The target is a response regulatory domain-containing protein from unclassified Chloroflexota, possibly one domain of a longer chain. Its site combines a largely hydrophobic helical surface with neighbouring loops and several charged residues. The binder is a 65-residue helical minibinder. All structures and binding effects described here are computed, and none is measured.

Target sequence: MTRQALLLFAMKDAEMEPMLARILVIDDEPDMCWVLEHILRPVGYAVTTTTRGAEALQLAAGGSYAVAFVDAKLADLDGLELASMIRQRSPHTAIVLISGYFYKEDRAIAEGLEQNLFAGFIAKPFDLTDVRRMARRAAEQAGVKNNADESYSVGGR

Starting binder: MLTKEERRQLRKLRRISDRAPREAKNADEFLQVFVNVLANGPVILPKVKKEISAEFKRVYRRMAA

In silico complex, binder last:
Amino acid sequence: MTRQALLLFAMKDAEMEPMLARILVIDDEPDMCWVLEHILRPVGYAVTTTTRGAEALQLAAGGSYAVAFVDAKLADLDGLELASMIRQRSPHTAIVLISGYFYKEDRAIAEGLEQNLFAGFIAKPFDLTDVRRMARRAAEQAGVKNNADESYSVGGR
Amino acid sequence: MLTKEERRQLRKLRRISDRAPREAKNADEFLQVFVNVLANGPVILPKVKKEISAEFKRVYRRMAA
Repeated sequence: MTRQALLLFAMKDAEMEPMLARILVIDDEPDMCWVLEHILRPVGYAVTTTTRGAEALQLAAGGSYAVAFVDAKLADLDGLELASMIRQRSPHTAIVLISGYFYKEDRAIAEGLEQNLFAGFIAKPFDLTDVRRMARRAAEQAGVKNNADESYSVGGR
Repeated sequence: MLTKEERRQLRKLRRISDRAPREAKNADEFLQVFVNVLANGPVILPKVKKEISAEFKRVYRRMAA
């Protein structure tokens, strides 16, 4: 094996270890967490789920999540308030609200979208493709905010 | 032990979980059926929901294998 082949192999190894975009899913219904996990993991995301808002805050503070999917109505606290708290603790995490309770046109939702508190909103029931599309768009938005110097990014995602 | 009403609801939902794998082209289409079943969560009796959710997850794992 030539020296150039060894160098290309080494560079390829370093470039082939891209961090999987990490997604946090918060929904007090365990079956919904399971569904979202099985929608998102096959398309290349590292997914962590929780049914509790308090745990979500701990995870957000300790992790580097690109996207958080937050159910707008949780058993233990208001999902809109949780979204704001996550943004405070992890400003680079894009928030996607999921709700069977609110509509996108509701004032609180529309204001959150306009003020960039939320990167997106998904109504329940949802299509799997809408979840995947939203994850990609939200992760790109988070990556743009974090990638002031893109000289090290892996080519071709 | 299930009540009469719980048994009736479980029978209806099992028809869906039995039929959906035959009509779905792939595991994602089946998963979409499960999403739609979960959308009726407030109407589904808790014991029935537990049983039918386990059934859907089992079928999904088989289709995705």

The binder's second helix lies against target Met32, Trp34, Val35, His38 and the stretch from Pro125 to Leu128, with a salt bridge to Arg132. Its third helix meets target Glu29, Asp31, Trp34 and His38. Each trial mutates the reference, the best design so far, and mutations carry forward only when they improve on it.

## Trial 1: K49A, Y60N

With K49A and Y60N, the design scores far below the reference and cannot be placed confidently on the target. Alanine cannot keep Lys49's salt bridge to target Glu29, and asparagine lacks the ring that Tyr60 rests against target Trp34 and His38. Either loss in helix 3 could contribute.

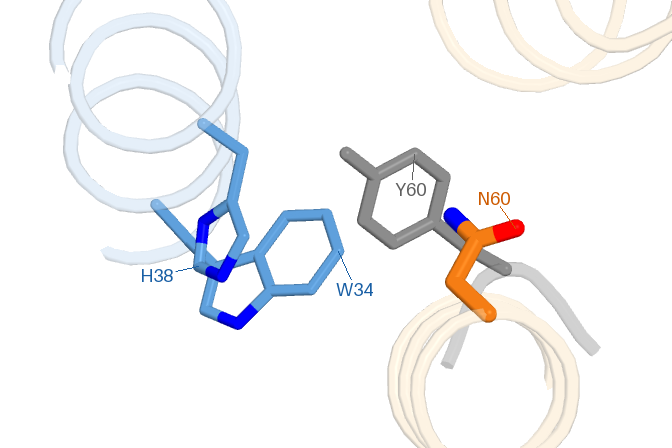
Y60N, laid onto the earlier design's pose, beside target Trp34 and His38, with the old side chain gray, the new one orange and target residues blue. The close-ups each come from a single predicted structure, whose polar contacts are dashed; only those that persist from model to model count as bonds in the text.

## Trial 2: F34H, A39L

F34H with A39L gives a poorer predicted binder. Histidine keeps the contacts with target Trp34 and Val35, though its more polar ring may suit them less. Position 39 trades target Pro125 for Met32, while binder Leu38 loses Met32, suggesting that the neighbouring leucines compete.

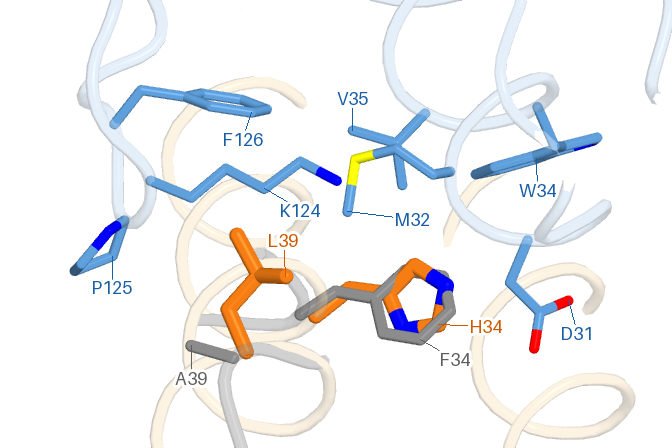
F34H and A39L near target Met32, Trp34, Val35 and Pro125.

## Trial 3: V35W, Y60F

V35W and Y60F come out behind in the prediction. Tryptophan extends the binder's reach from target Phe126 to Met32, Lys124 and Pro125, but binder Leu38 again loses Met32, possibly through crowding. Phe60 drops a hydroxyl and retains tyrosine's packing partners.

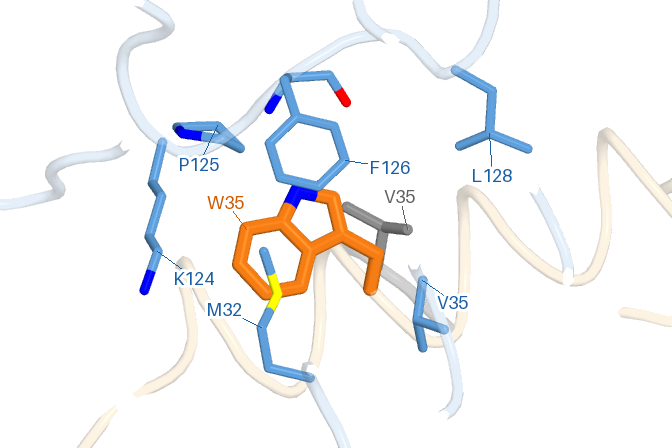
V35W among target Met32, Lys124, Pro125 and Phe126.

## Trial 4: F34L, K49L

Together, F34L and K49L are expected to reduce affinity. Binder Leu34 still meets target Trp34 and Val35, with a smaller, non-aromatic surface. Leu49 gives up the salt bridge and only grazes target Glu29 and Asp31. This trial cannot separate the two effects.

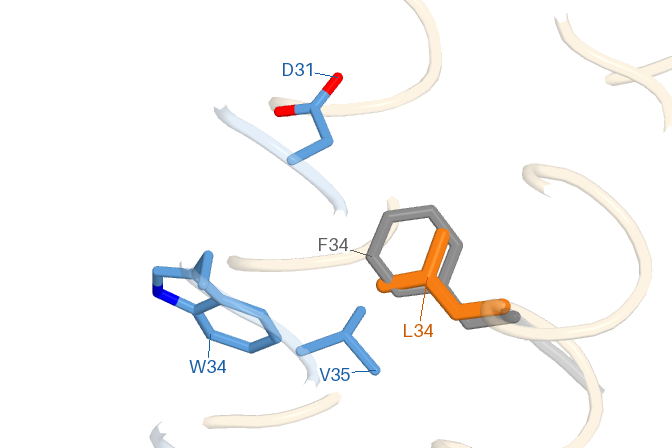
F34L beside target Asp31, Trp34 and Val35.

## Trial 5: L31F, Q32D

The L31F, Q32D variant is expected to be a much weaker binder, and its placement is uncertain. In the reference, Leu31 nestles among target Val35, His38 and Leu128, while Gln32 hydrogen-bonds to the backbone of target Phe126 and Leu128. Phenylalanine may be too bulky, and the shorter aspartate lacks glutamine's hydrogen-bond donor.

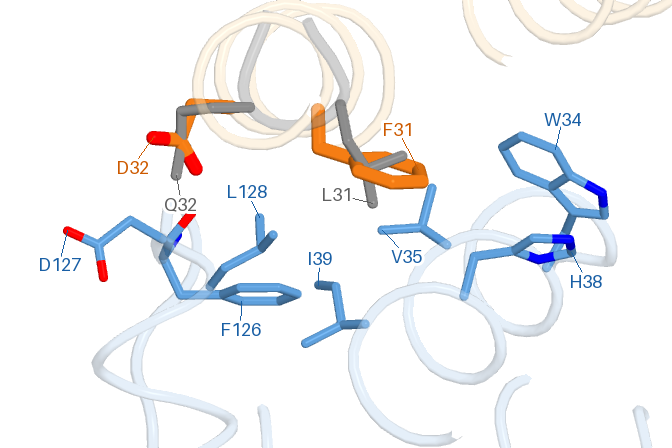
L31F and Q32D with target Val35, His38, Phe126 and Leu128.

## Trial 6: D28I, Y60H

D28I plus Y60H falls far behind in the prediction. Binder Asp28 sits against target Leu128 and pairs with Arg132, whereas uncharged isoleucine only skims them and His38. Binder His60 keeps target Trp34 and His38. The lost salt bridge is a plausible cause, though the smaller ring may also matter.

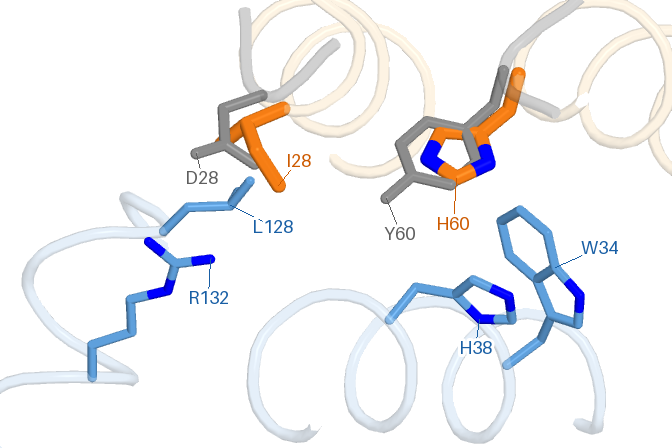
Y60H and D28I with target Trp34, His38, Leu128 and Arg132.

## Trial 7: R7K, K47R

R7K and K47R score about level with the reference and are not kept. These positions, in helices 1 and 3, make no lasting target contact before or after, and both mutations preserve positive charge.

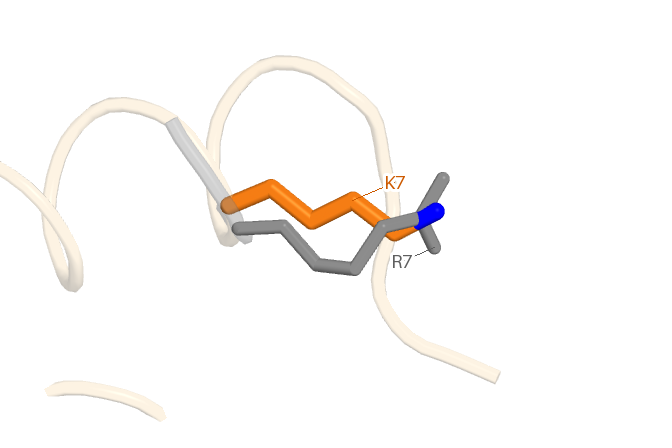
R7K, with no target residue near enough to draw.

## Trial 8: L31I, L38E

Combining L31I and L38E makes a far poorer predicted binder. Position 31 shifts from target Val35, His38 and Leu128 to Trp34 and Ile39, and binder Asp28 and Gln32 stop packing against Leu128. Glu38 only brushes target Met32, where leucine lay against both Met32 and Asp31. Altered branching and an acid near target Asp31 could each be costly.

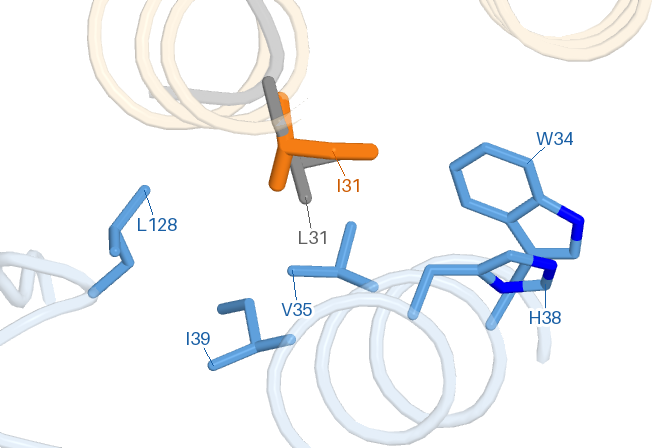
L31I among target Trp34, Val35, His38, Ile39 and Leu128.

## Trial 9: L31P, F34M

L31P with F34M scores far below the reference, and no reliable binding arrangement emerges. Proline probably disturbs helix 2 while removing leucine's reach to target Val35, His38 and Leu128. Methionine replaces the ring facing target Trp34 and Val35 with a flexible chain.

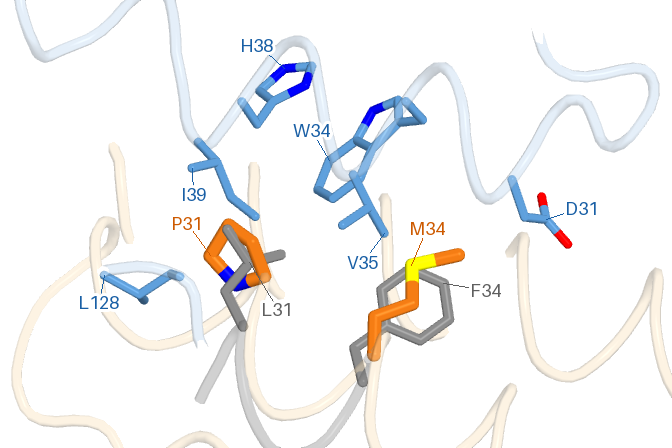
L31P and F34M with target Trp34, Val35, His38 and Leu128.

## Trial 10: A39N, S53R

A39N and S53R are expected to reduce affinity sharply. Binder Asn39 keeps target Pro125 and adds Lys124, while Arg53 replaces serine's hydrogen bond to target Asp31 with packing and a salt bridge. These contacts do not explain the drop.

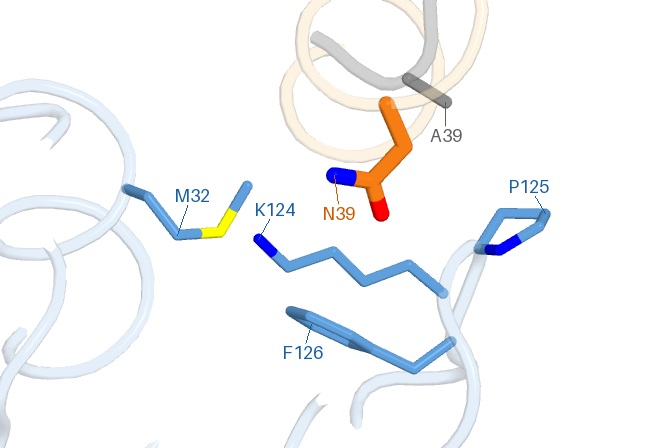
A39N near target Met32, Lys124, Pro125 and Phe126.

## Trial 11: M1G, K49L

M1G with K49L comes out ahead in the prediction and becomes the reference. Neither residue at position 1 holds a target contact, and Leu49 exchanges the salt bridge for glancing contact with target Glu29 and Asp31. The gain has no evident explanation in the contacts, but that bridge appears dispensable. This points toward F34L as the liability in trial 4 and, less directly, Y60N in trial 1.

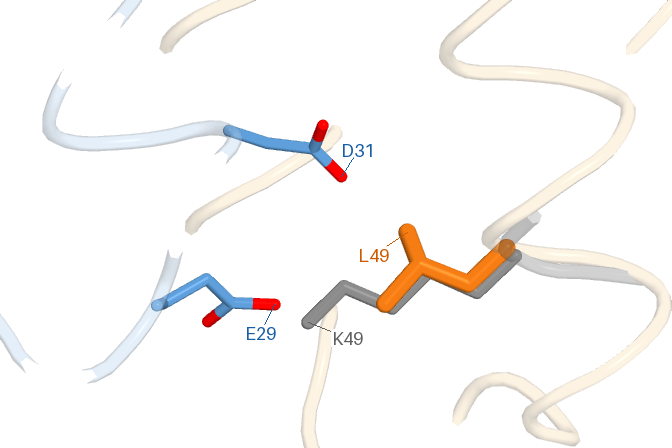
K49L beside target Glu29 and Asp31.

## Trial 12: P21A, R61E

Adding P21A and R61E yields a better predicted binder, and both carry forward. Position 21 stays off the interface, position 61 still only grazes target Trp34, and binder Asn40 now meets target Pro125. Alanine may steady helix 1, or glutamate may temper the binder's positive charge, but neither effect is isolated.

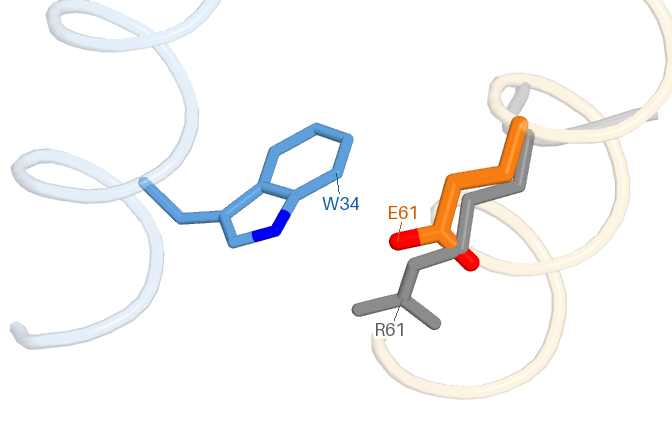
R61E beside target Trp34.

## Trial 13: L45D, M63A

L45D and M63A score below the new reference. Neither position engages the target steadily in either design. Binder Asn40 loses target Pro125, while Lys57 gains packing against target Asp31. Removing hydrophobic side chains from a loop and helix 3 may loosen the binder's own fold.

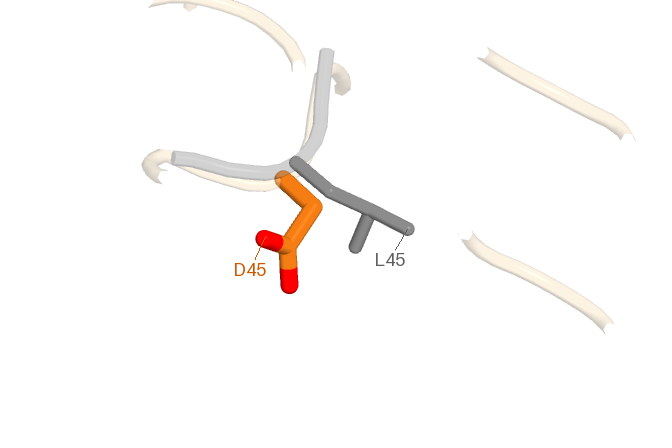
L45D, with no target residue within drawing range.

## Trial 14: V35I, E61R

V35I and E61R leave predicted affinity about unchanged, so the reference stands. Binder Ile35 keeps target Phe126 and adds Val35, Ile39 and Leu128, but binder Gln32 and Asn40 lose packing. Restored Arg61, like glutamate, hardly meets target Trp34. Either Glu61 matters little or isoleucine offsets its loss.

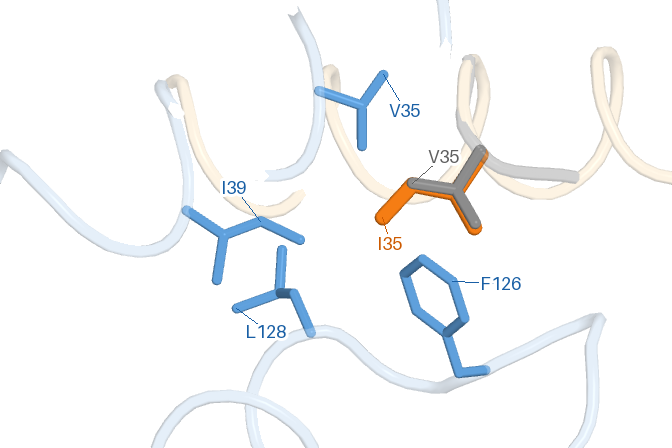
V35I among target Val35, Ile39, Phe126 and Leu128.

## Trial 15: L38Y, K57T

With L38Y and K57T, the design is expected to be a far weaker binder. Tyr38 retains leucine's partners and adds a hydrogen bond to target Glu29. Thr57 keeps target Trp34 but loses the Asp31 salt bridge. Binder Leu31 and Gln32 also lose packing against target Leu128, and Gln32 loses its backbone bond to Phe126. These losses seem to outweigh new contacts, including those with target Trp34 and Asp127.

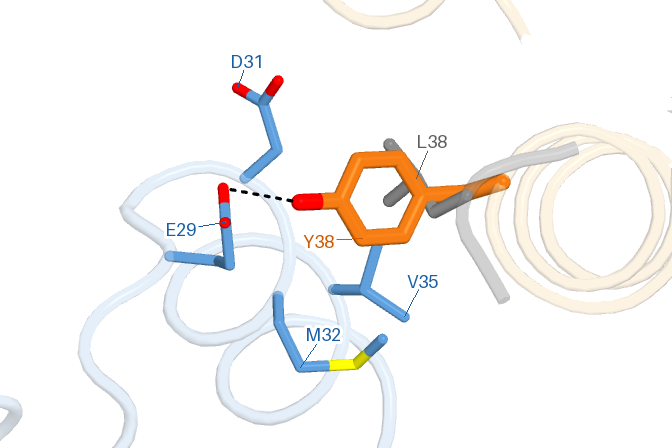
L38Y near target Glu29, Asp31, Met32 and Val35.

## Trial 16: D28Y, K57R

D28Y with K57R comes out behind in the prediction. Tyr28 lies against target Leu128, Thr129 and Arg132 and hydrogen-bonds to the Thr129 backbone, but forfeits the salt bridge. Arg57 preserves lysine's interactions with target Asp31 and Trp34, while binder Asn40 loses target Pro125. As in trial 6, the missing acid is a likely contributor.

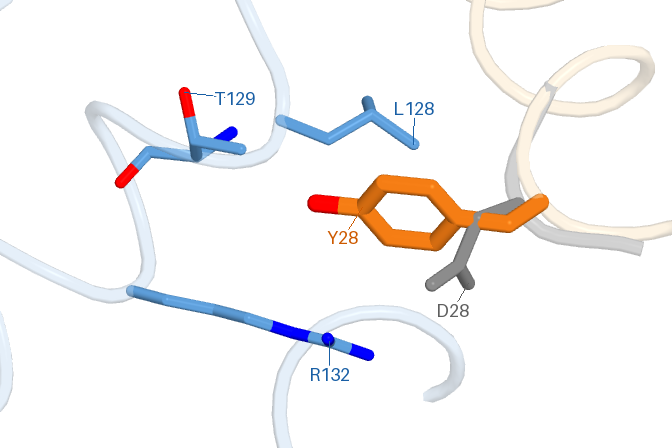
D28Y beside target Leu128, Thr129 and Arg132.

## Trial 17: V35I, L49N

V35I and L49N roughly tie with the reference in the prediction and are not adopted. Binder Ile35 adds target Val35 and Leu128 to Phe126, while binder Gln32 and Asn40 again lose packing, perhaps cancelling any benefit. Asn49 lacks even leucine's faint contact with the target.

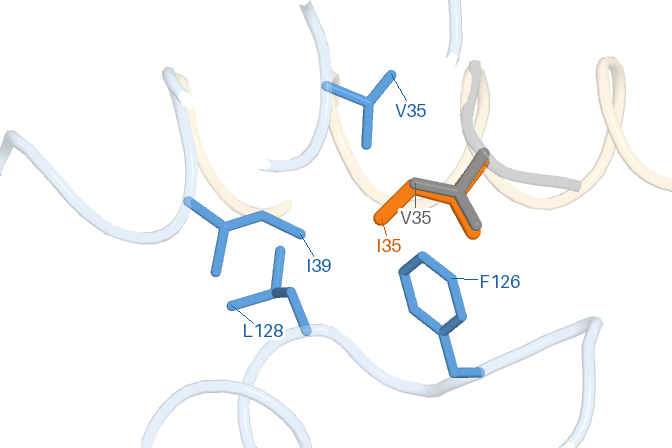
V35I with target Val35, Ile39, Phe126 and Leu128.

## The best design

The design from trial 12 is the best overall. It carries M1G, P21A, K49L and R61E, scores far above the start, and has a confidently predicted interface.

Final binder: GLTKEERRQLRKLRRISDRAAREAKNADEFLQVFVNVLANGPVILPKVLKEISAEFKRVYERMAA

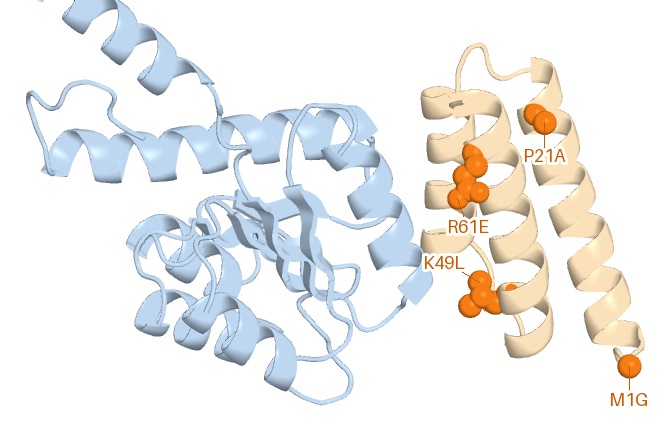
The final complex, with the target pale blue, the binder pale orange and side chains that differ from the start as orange spheres.

## What this target wants

The predictions favor a hydrophobic face on helix 2. Binder Leu31 fits among target Val35, His38, Ile39 and Leu128, and aromatic Phe34 covers target Trp34 and Val35. Valine or isoleucine at binder position 35 meets target Phe126, Leu38 meets target Met32, and small Ala39 and the adjoining Asn40 meet target Pro125.

Around this face, they favor an acid at binder position 28 for target Arg132 and glutamine at 32 for the target backbone. On helix 3, they favor serine at 53 and a positive charge at 57 for target Asp31, and tyrosine at 60 for target Trp34 and His38. A salt bridge to target Glu29 appears unnecessary.

Because mutations come in pairs, these individual preferences are inferences. The predictions discourage proline in helix 2, much bulkier or charged residues on its hydrophobic face, and loss of the salt bridges at binder positions 28 and 57. Extra contacts alone do not ensure a gain, and the predicted improvements come from peripheral mutations that leave the central residues intact.